Student: The target is Actin-binding Rho-activating protein, and the binder is a nanobody.

Target sequence: MRGKDAHAHIGKEMEELCLVIRNTGKKEQDGQVRITFKQLFDRYVTISNKLVGVLLRARKYGLVDFEGEMLWQGKDDSVVITLFEDKDYPGIS

Starting design: QVQLVESGGGLVQPGGSLRLSCVASGFTVSTYRMNWFRQAPGKEREFVAGVYGPSGRTYYADSVKGRFTVSRDDAKNTVYLQMNSLKPEDTGVYYCKRLSTYYTPSLWGQGTQVTVSS

Here is the predicted structure of the unmutated complex.
Amino acid sequence: MRGKDAHAHIGKEMEELCLVIRNTGKKEQDGQVRITFKQLFDRYVTISNKLVGVLLRARKYGLVDFEGEMLWQGKDDSVVITLFEDKDYPGIS
Amino acid sequence: QVQLVESGGGLVQPGGSLRLSCVASGFTVSTYRMNWFRQAPGKEREFVAGVYGPSGRTYYADSVKGRFTVSRDDAKNTVYLQMNSLKPEDTGVYYCKRLSTYYTPSLWGQGTQVTVSS
């Protein structure tokens, strides 16, 4: 997460990403929502071809996390993406 | 039962260094977003630094970049804040926070006092 302004105003593409992950992923015992890259990619086929770019940007802003510098279809299908969206991140404190 | 316990605060001269520790119990720090906040008297708590998720990606407030380093020792379930080149404006109570998830509430530690005074 970088600065107060970035957290207070995320773009529509990142908002959509968070919604898709929340609605399609699995709520786990620690209260976090997780989805594999393959599951998310398959869901995004009908949405846009920008998924990897939006994921990298969302991670830069602290909204998601996943291992690796990049995500490649096939190779990274099993990589787990964690959604960090929460109520305690309203931007400026 | 979950908790966060901060330690390592103290009195230090301008230009000095301190290392804060935040020991977590009852959950694994490496899967959450873990932040440091600070609060000066009469002011609101402000974000200082964070270390998030298995990747361990770090984030910093502009006012501390280059001077502070947040890190994590997963074997000890502990988050650290290394504070260098301290200034009087860094004075305050430093809190460790486990940020909420969509389904799980946030958790605060009790805080540790840092005083930077000439």
């Amino acid at each position: 997460m970088r600065g107060k302004d970035a957290h207070a105003h995320i773009g529509k593409e990142m908002e959509e990403l968070c919604l898709v992950i929340r609605n399609t992923g699995k709520k786990e015992q620690d209260g976090q929502v997780r989805i594999t890259f393959k599951q998310l990619f398959d869901r995004y086929v009908t949405i846009s071809n920008k998924l990897v770019g939006v994921l990298l940007r969302a991670r830069k802003y602290g909204l998601v996390d996943f291992e690796g510098e990049m995500l490649w279809q096939g190779k990274d299908d099993s990589v787990v993406i964690t959604l960090f969206e929460d109520k305690d991140y309203p931007g400026i404190s | 039962q979950v908790q966060l316990v901060e330690s390592g605060g103290g009195l230090v001269q301008p230009g000095g260094s301190l290392r804060l520790s935040c020991v977590a119990s009852g959950f694994t720090v490496s899967t959450y977003r873990m932040n440091w906040f600070r609060q000066a008297p009469g002011k609101e708590r402000e974000f200082v630094a964070g270390v998030y998720g298995p990747s361990g990606r770090t984030y910093y407030a502009d006012s501390v970049k280059g001077r502070f380093t947040v890190s994590r020792d997963d074997a000890k379930n502990t988050v650290y804040l290394q504070m260098n080149s301290l200034k009087p404006e860094d004075t305050g109570v430093y809190y460790c926070k486990r940020l909420s998830t969509y389904y799980t509430p946030s958790l605060w530690g009790q805080g540790t006092q840092v005083t930077v005074s000439s």

With residues numbered sequentially along each chain, rather than by an antibody scheme, how does this design sit?

Tutor: The structures, and the binding outcomes drawn from them, are computed rather than measured. All three CDR loops reach the target. In CDR1, Arg33 lies against target Phe84 and forms a salt bridge with Asp86. In CDR2, Tyr52 rests on target Gly62 and Phe84, while Ser55 hydrogen-bonds to target Asp65. In CDR3, Ser100 and Ser106 bond to the target's acidic Asp86 to Asp88 stretch, and Thr101 covers target Gly31 and Gln32.

Student: What happens in a mutant combining R33F, R57H, Y59D and S100H?

Tutor: It is predicted to be deleterious. It removes the Arg33 salt bridge to target Asp86, along with side chains that hydrogen-bond to the target at Arg59, Asp86 and Asp88. Those losses may matter, but no reliable pose emerges, and the four replacements cannot be judged separately.

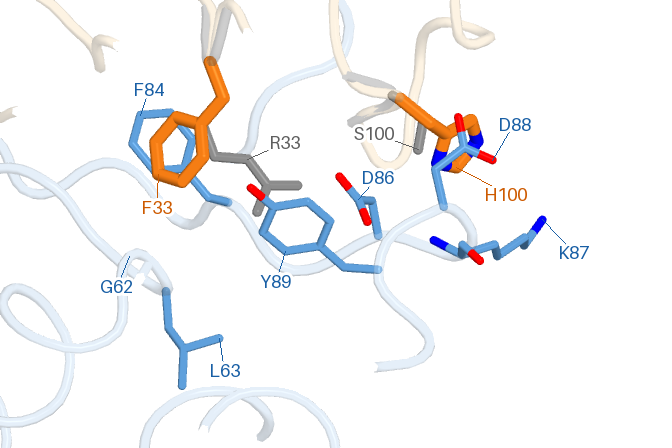
R33F and S100H are laid onto the earlier pose near target Phe84, Asp86 and Asp88, with old side chains gray, new ones orange and target residues blue. Only one of the repeated predictions is pictured each time, with dashes for its possible hydrogen bonds; the text counts only contacts that most of the models share.

Student: What about Y102F with Y103T?

Tutor: This pair is predicted to be deleterious. In the starting design, Tyr102 leans on target Arg22 and bonds backbone to backbone with Glu85, while Tyr103 covers target Lys27 and Gly31. Losing one hydroxyl and the neighboring ring might loosen that patch, though the mutant's placement is too uncertain to tell.

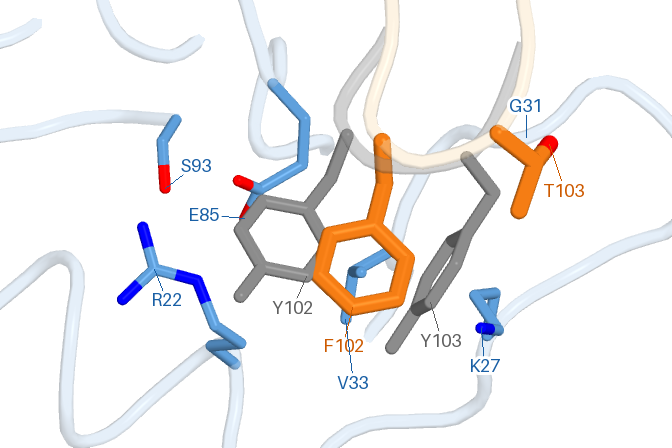
Y102F and Y103T are shown with target Arg22, Lys27, Gly31 and Glu85.

Student: And R57Y alone?

Tutor: It is predicted to be deleterious too. Binder Arg57 lies against target Arg59, so removing one of two adjacent positive charges might seem helpful. The contacts do not explain the result, and tyrosine has no dependable modelled position.

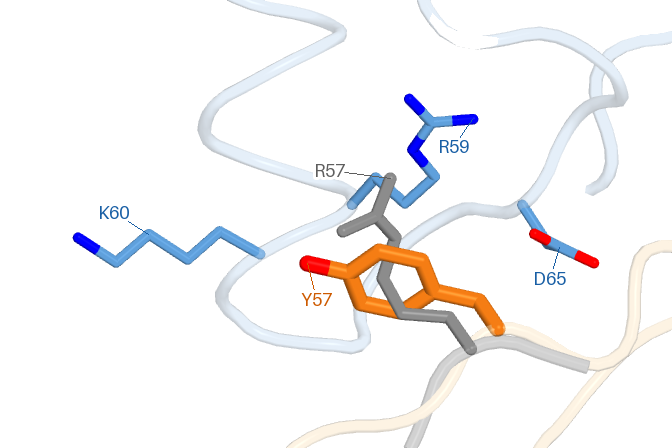
R57Y appears beside target Arg59, Lys60 and Asp65.

Student: How do Y59Q and Y102F fare together?

Tutor: They are predicted to be deleterious. Binder Tyr59 rests on target Met1 and Gly62 and bonds to the Arg59 backbone. Glutamine can hydrogen-bond but lacks that broad ring. With no trustworthy pose, either this loss or the missing Tyr102 hydroxyl could be responsible.

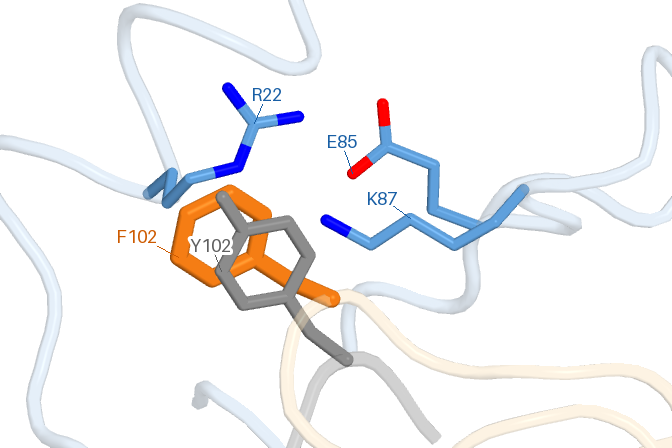
Y102F is drawn with target Arg22, Glu85 and Lys87.

Student: What does S55K do?

Tutor: That replacement is predicted to be deleterious, so the starting sequence remains the working design. Ser55 bonds to target Asp65 through both backbone and side chain. Lysine offers a complementary charge but yields no convincing pose, suggesting that the short hydroxyl's geometry matters more.

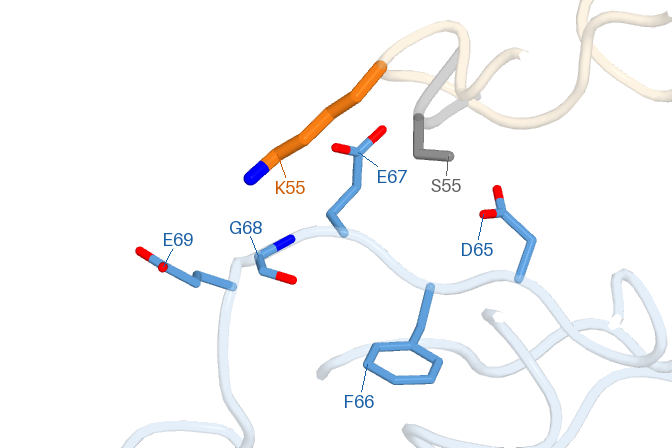
S55K is laid onto the earlier pose near target Asp65, Phe66 and Glu67.

Student: What about L99G with T101G?

Tutor: This mutant is predicted to be beneficial and becomes the working design. Leu99 has no steady target contact, and Thr101 sits on target Gly31 and Gln32; the glycines only graze the surface. The pose shifts, with Arg33 gaining bonds to the backbone of target Gly62 and Asp86, and framework Phe47 meeting target Pro90. Ser100 loses its bond to target Asp86, and Tyr103 leaves target Gly31. Less bulk or more flexibility in CDR3 may let the binder settle better.

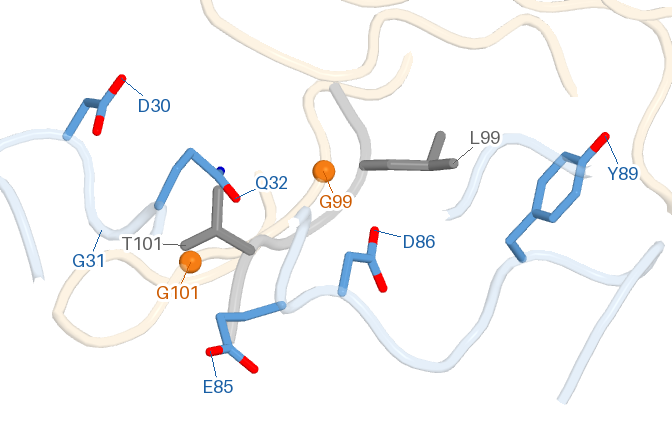
L99G and T101G are shown near target Gly31, Gln32 and Asp86.

Student: From there, what is the effect of G101V?

Tutor: Valine is predicted to be deleterious, so Gly101 stays. It presses against target Gly31, Gln32 and Phe84, and binder Tyr103 regains target Gly31. However, Tyr32 loses target Asp30, and Arg33 loses both target Tyr89 and its bond to the Asp86 backbone. A branched side chain here seems to buy local contact at a cost elsewhere.

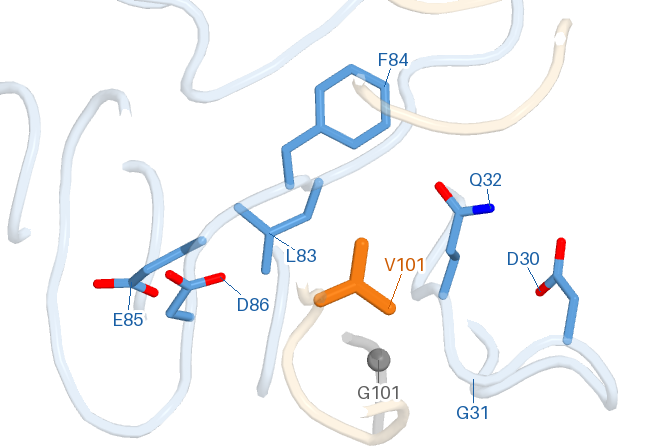
G101V appears with target Gly31, Gln32 and Phe84.

Student: And Y32L, in CDR1?

Tutor: It is predicted to be beneficial and is carried forward. Tyrosine touches target Asp30, whereas leucine touches both Asp30 and Gln32. The binder's Thr31 backbone gains a bond to target Arg34, Pro54 meets target Asp65, and Tyr102 meets target Val33, although Thr104 loses its bond to target Asp30. The smaller side chain may let CDR1 fit more closely.

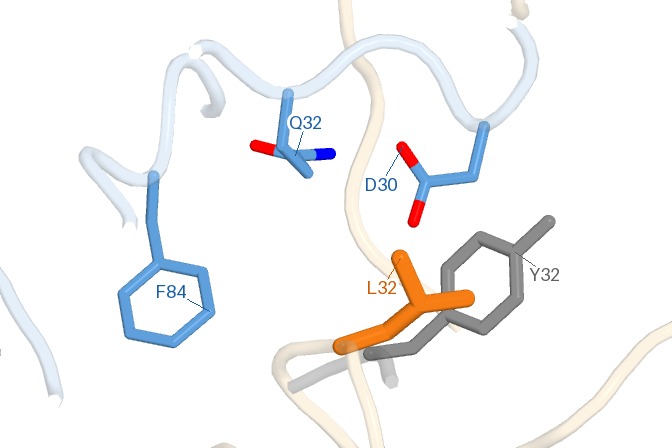
Y32L is drawn beside target Asp30, Gln32 and Phe84.

Student: How does L32I with G53E compare?

Tutor: It is predicted to be strongly deleterious, and no reliable pose remains. Isoleucine branches nearer the backbone than leucine, which could disturb the fit on target Asp30 and Gln32. Binder Gly53 just brushes target Asp65 and Phe84, so glutamate could bring crowding and charge repulsion. Either replacement may be responsible.

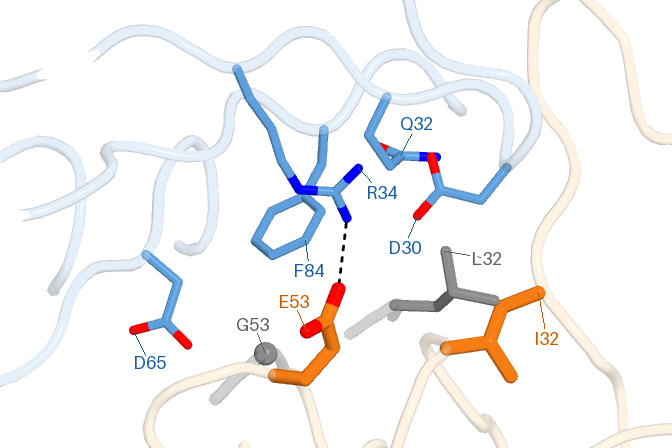
L32I and G53E are shown with target Asp30, Gln32, Asp65 and Phe84.

Student: What if S55K is paired with G99A?

Tutor: The combination is predicted to be strongly deleterious. It removes the serine hydroxyl that bonds to target Asp65 and adds a methyl where Gly99 skims target Gln32, Asp86 and Asp88. The mutant cannot be placed with confidence, and since S55K is unfavorable alone, alanine's share is unknown.

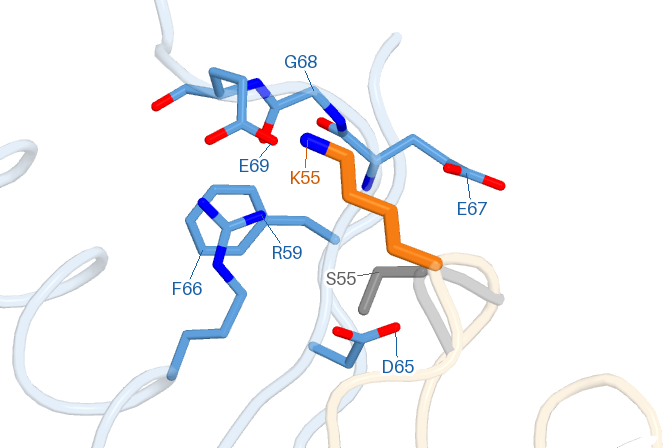
S55K is overlaid on the earlier pose beside target Arg59, Asp65 and Glu67.

Student: What about K97R, at the base of CDR3?

Tutor: Arginine is predicted to be beneficial and joins the working design. Lys97 forms a salt bridge with target Asp88; Arg97 instead pairs with target Asp86 and lies against Tyr89. Binder Phe37 also reaches that tyrosine, Arg33 bonds to its backbone, and Ser100 bonds to the backbone of target Lys87. Arg33 gives up its bond to the target's Asp86 backbone, and Phe47 leaves target Pro90. The flat guanidinium group plausibly suits a site offering both a carboxylate and a ring.

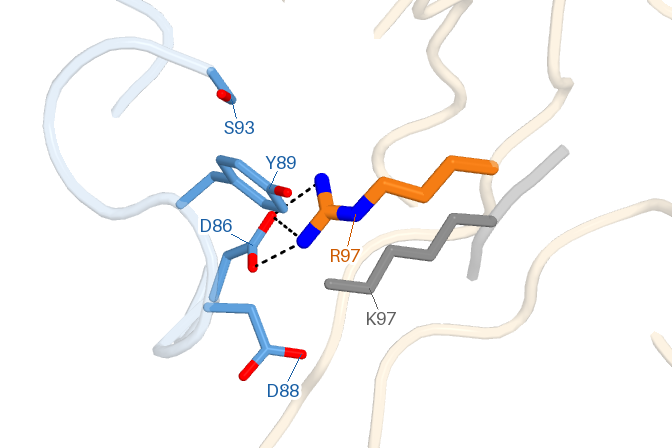
K97R appears with target Asp86, Asp88 and Tyr89.

Student: How does a mutant with S55P, G99L, S100R and Y102F fare?

Tutor: It is predicted to be strongly deleterious. Proline lacks both the hydroxyl and the backbone NH that serine can offer target Asp65. Arginine replaces the small Ser100, which bonds to target Gln32, Asp86, Lys87 and Asp88. Leucine restores bulk next door, and Tyr102, on target Lys27 and Gly31, loses its hydroxyl. Without a credible pose, these remain possible causes only.

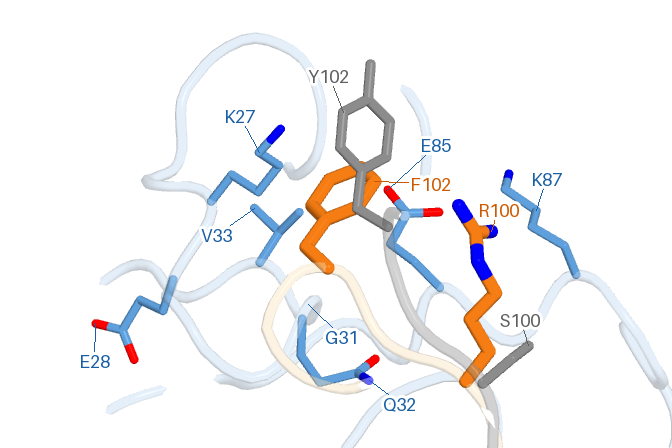
S100R and Y102F are laid onto the earlier pose near target Lys27, Gly31, Gln32 and Lys87.

Student: What does R97W do?

Tutor: Tryptophan here is predicted to be strongly deleterious. It lies on target Tyr89 and Pro90, and binder Phe37 and Trp108 also reach that proline, but the salt bridge to target Asp86 disappears. The pose shifts, breaking the bonds from Thr31 to target Arg34 and from Arg33 to target Tyr89. Extra nonpolar contact apparently cannot replace the charge pairing.

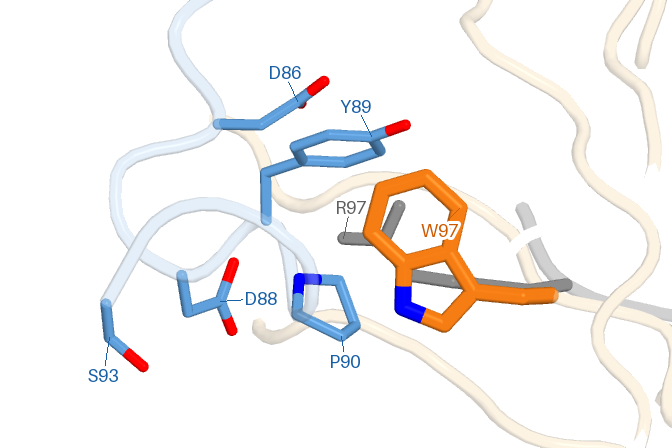
R97W is drawn with target Asp86, Tyr89 and Pro90.

Student: And T31D, R33K, Y102W and S106T together?

Tutor: This set is predicted to be beneficial, and all four enter the working design. Asp31 keeps the backbone bond to target Arg34, and Thr106 keeps the bond to target Asp88. Lys33 preserves the contact with target Phe84 and the Asp86 salt bridge, while trading a bond to the target's Gly62 backbone for one to Gly91. Trp102 retains target Lys27 and Gly31 and adds Arg22 and Glu85, hydrogen-bonding to the latter. Thr104 also regains its bond to target Asp30. The larger ring is a tempting explanation, but no mutant isolates it.

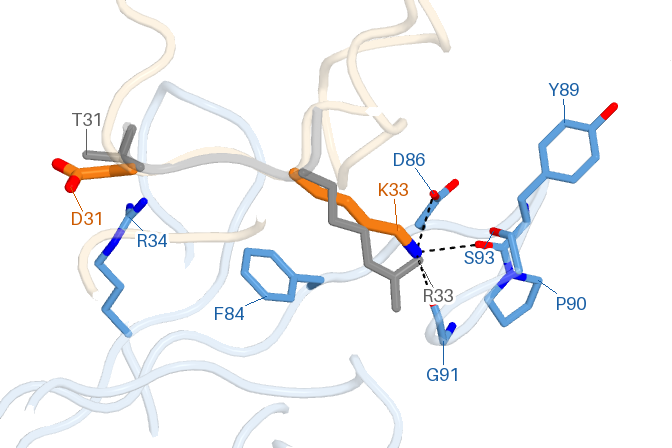
T31D and R33K are shown with target Arg34, Phe84, Asp86, Tyr89 and Gly91.

Student: What happens with G53L?

Tutor: It is predicted to be strongly deleterious. Glycine makes only glancing contact with target Asp65 and Phe84, and leucine leaves no dependable pose. As with the earlier mutant containing G53E, there may be too little room for a large side chain, or the loop may need glycine's backbone freedom.

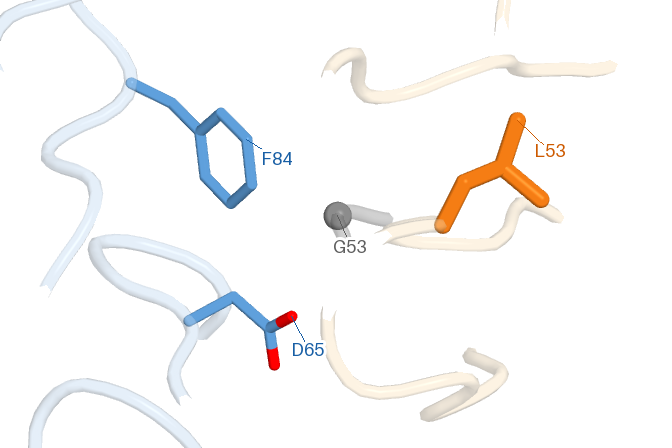
G53L is laid onto the earlier pose beside target Asp65 and Phe84.

Student: And S55G?

Tutor: This is also predicted to be strongly deleterious. Gly55 keeps the backbone bond to target Asp65, but the side-chain bond is gone. That points to the serine hydroxyl as important, consistent with the lysine and proline mutants, although added loop flexibility could contribute.

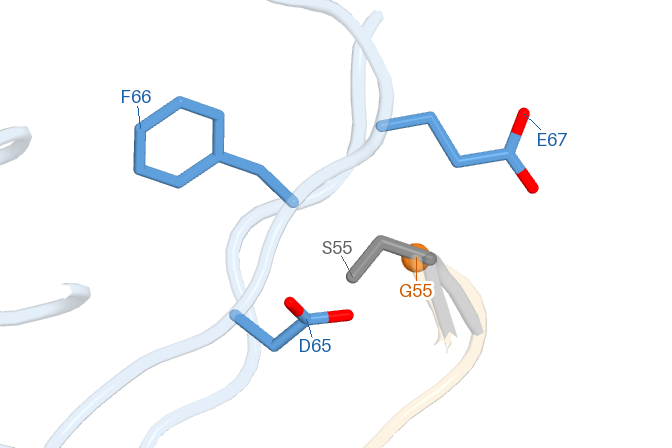
S55G appears near target Asp65, Phe66 and Glu67.

Student: What about P54Y with W102R?

Tutor: Together they are predicted to be strongly deleterious. Pro54 rests on target Asp65 and may shape CDR2. Trp102 reaches target Arg22 and Lys27, where arginine could meet repulsion despite nearby Glu85. The new arrangement is unresolved, so neither replacement can be singled out.

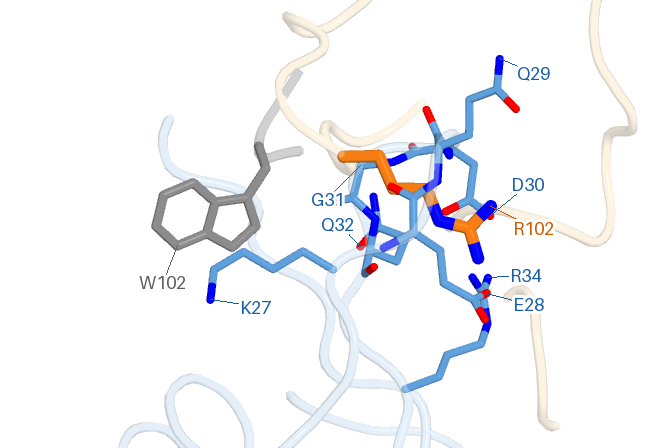
W102R is overlaid on the earlier pose near target Lys27, Asp30 and Gly31.

Student: How do R57Q and R97F fare?

Tutor: They are predicted to be strongly deleterious, leaving the working design unchanged. Glutamine removes the like charge beside target Arg59, but phenylalanine cannot form the salt bridge to target Asp86. No secure pose emerges, though the result agrees with the separate R57Y and R97W mutants.

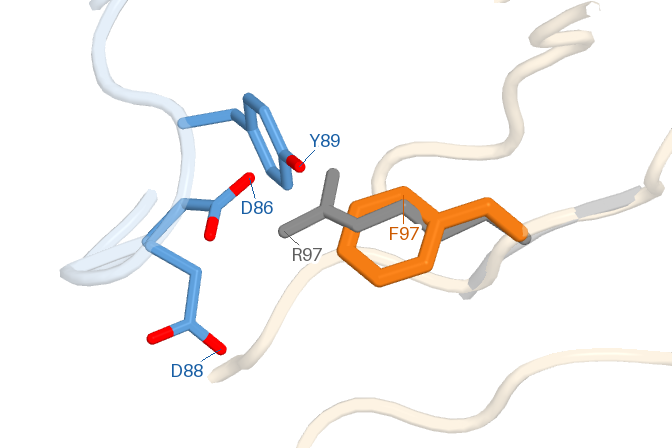
R97F is laid onto the earlier pose with target Asp86, Asp88 and Tyr89.

Student: Which design is best overall?

Tutor: The working design carrying T31D, Y32L, R33K, K97R, L99G, T101G, Y102W and S106T. It is predicted to bind far better than the start, and its interface is modelled with confidence.

Final design: QVQLVESGGGLVQPGGSLRLSCVASGFTVSDLKMNWFRQAPGKEREFVAGVYGPSGRTYYADSVKGRFTVSRDDAKNTVYLQMNSLKPEDTGVYYCRRGSGWYTPTLWGQGTQVTVSS

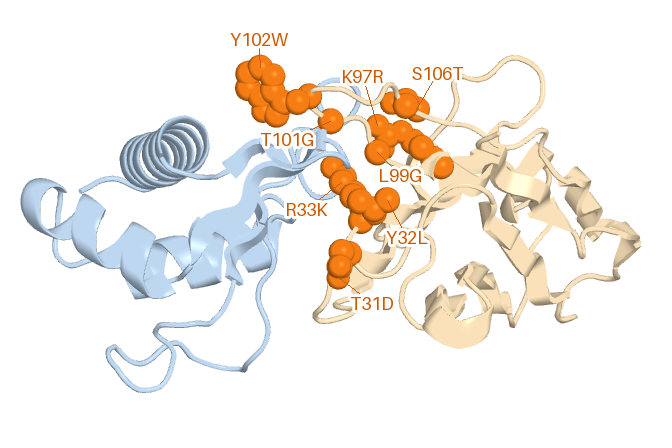
The whole final complex is shown with the target pale blue, the binder pale orange and side chains that differ from the start as orange spheres.

Student: What does this target want from a binder?

Tutor: The predictions favor positive side chains at binder positions 33 and 97, both pairing with target Asp86, with arginine preferred at 97. Small hydroxyl residues at 100 and 106 bond to the same acidic loop, while binder Phe37, Arg97 and Trp108 gather around target Tyr89. In CDR2, they favor Ser55 for its bonds to target Asp65, glycine at 53, and keeping Arg57 despite its positive neighbor. Binder Tyr52 and Tyr59 cover target Gly62 and Ile92.

Near target Asp30 to Gln32, they favor leucine at binder position 32 and glycine at 101. Gly99 and the broad Trp102 ring belong to the best binder too, though their support comes only from combined replacements. The changes to avoid, on these predictions, are adding bulk at 53 or 101, removing the hydroxyl at 55, and trading the charge at 97 for an aromatic ring.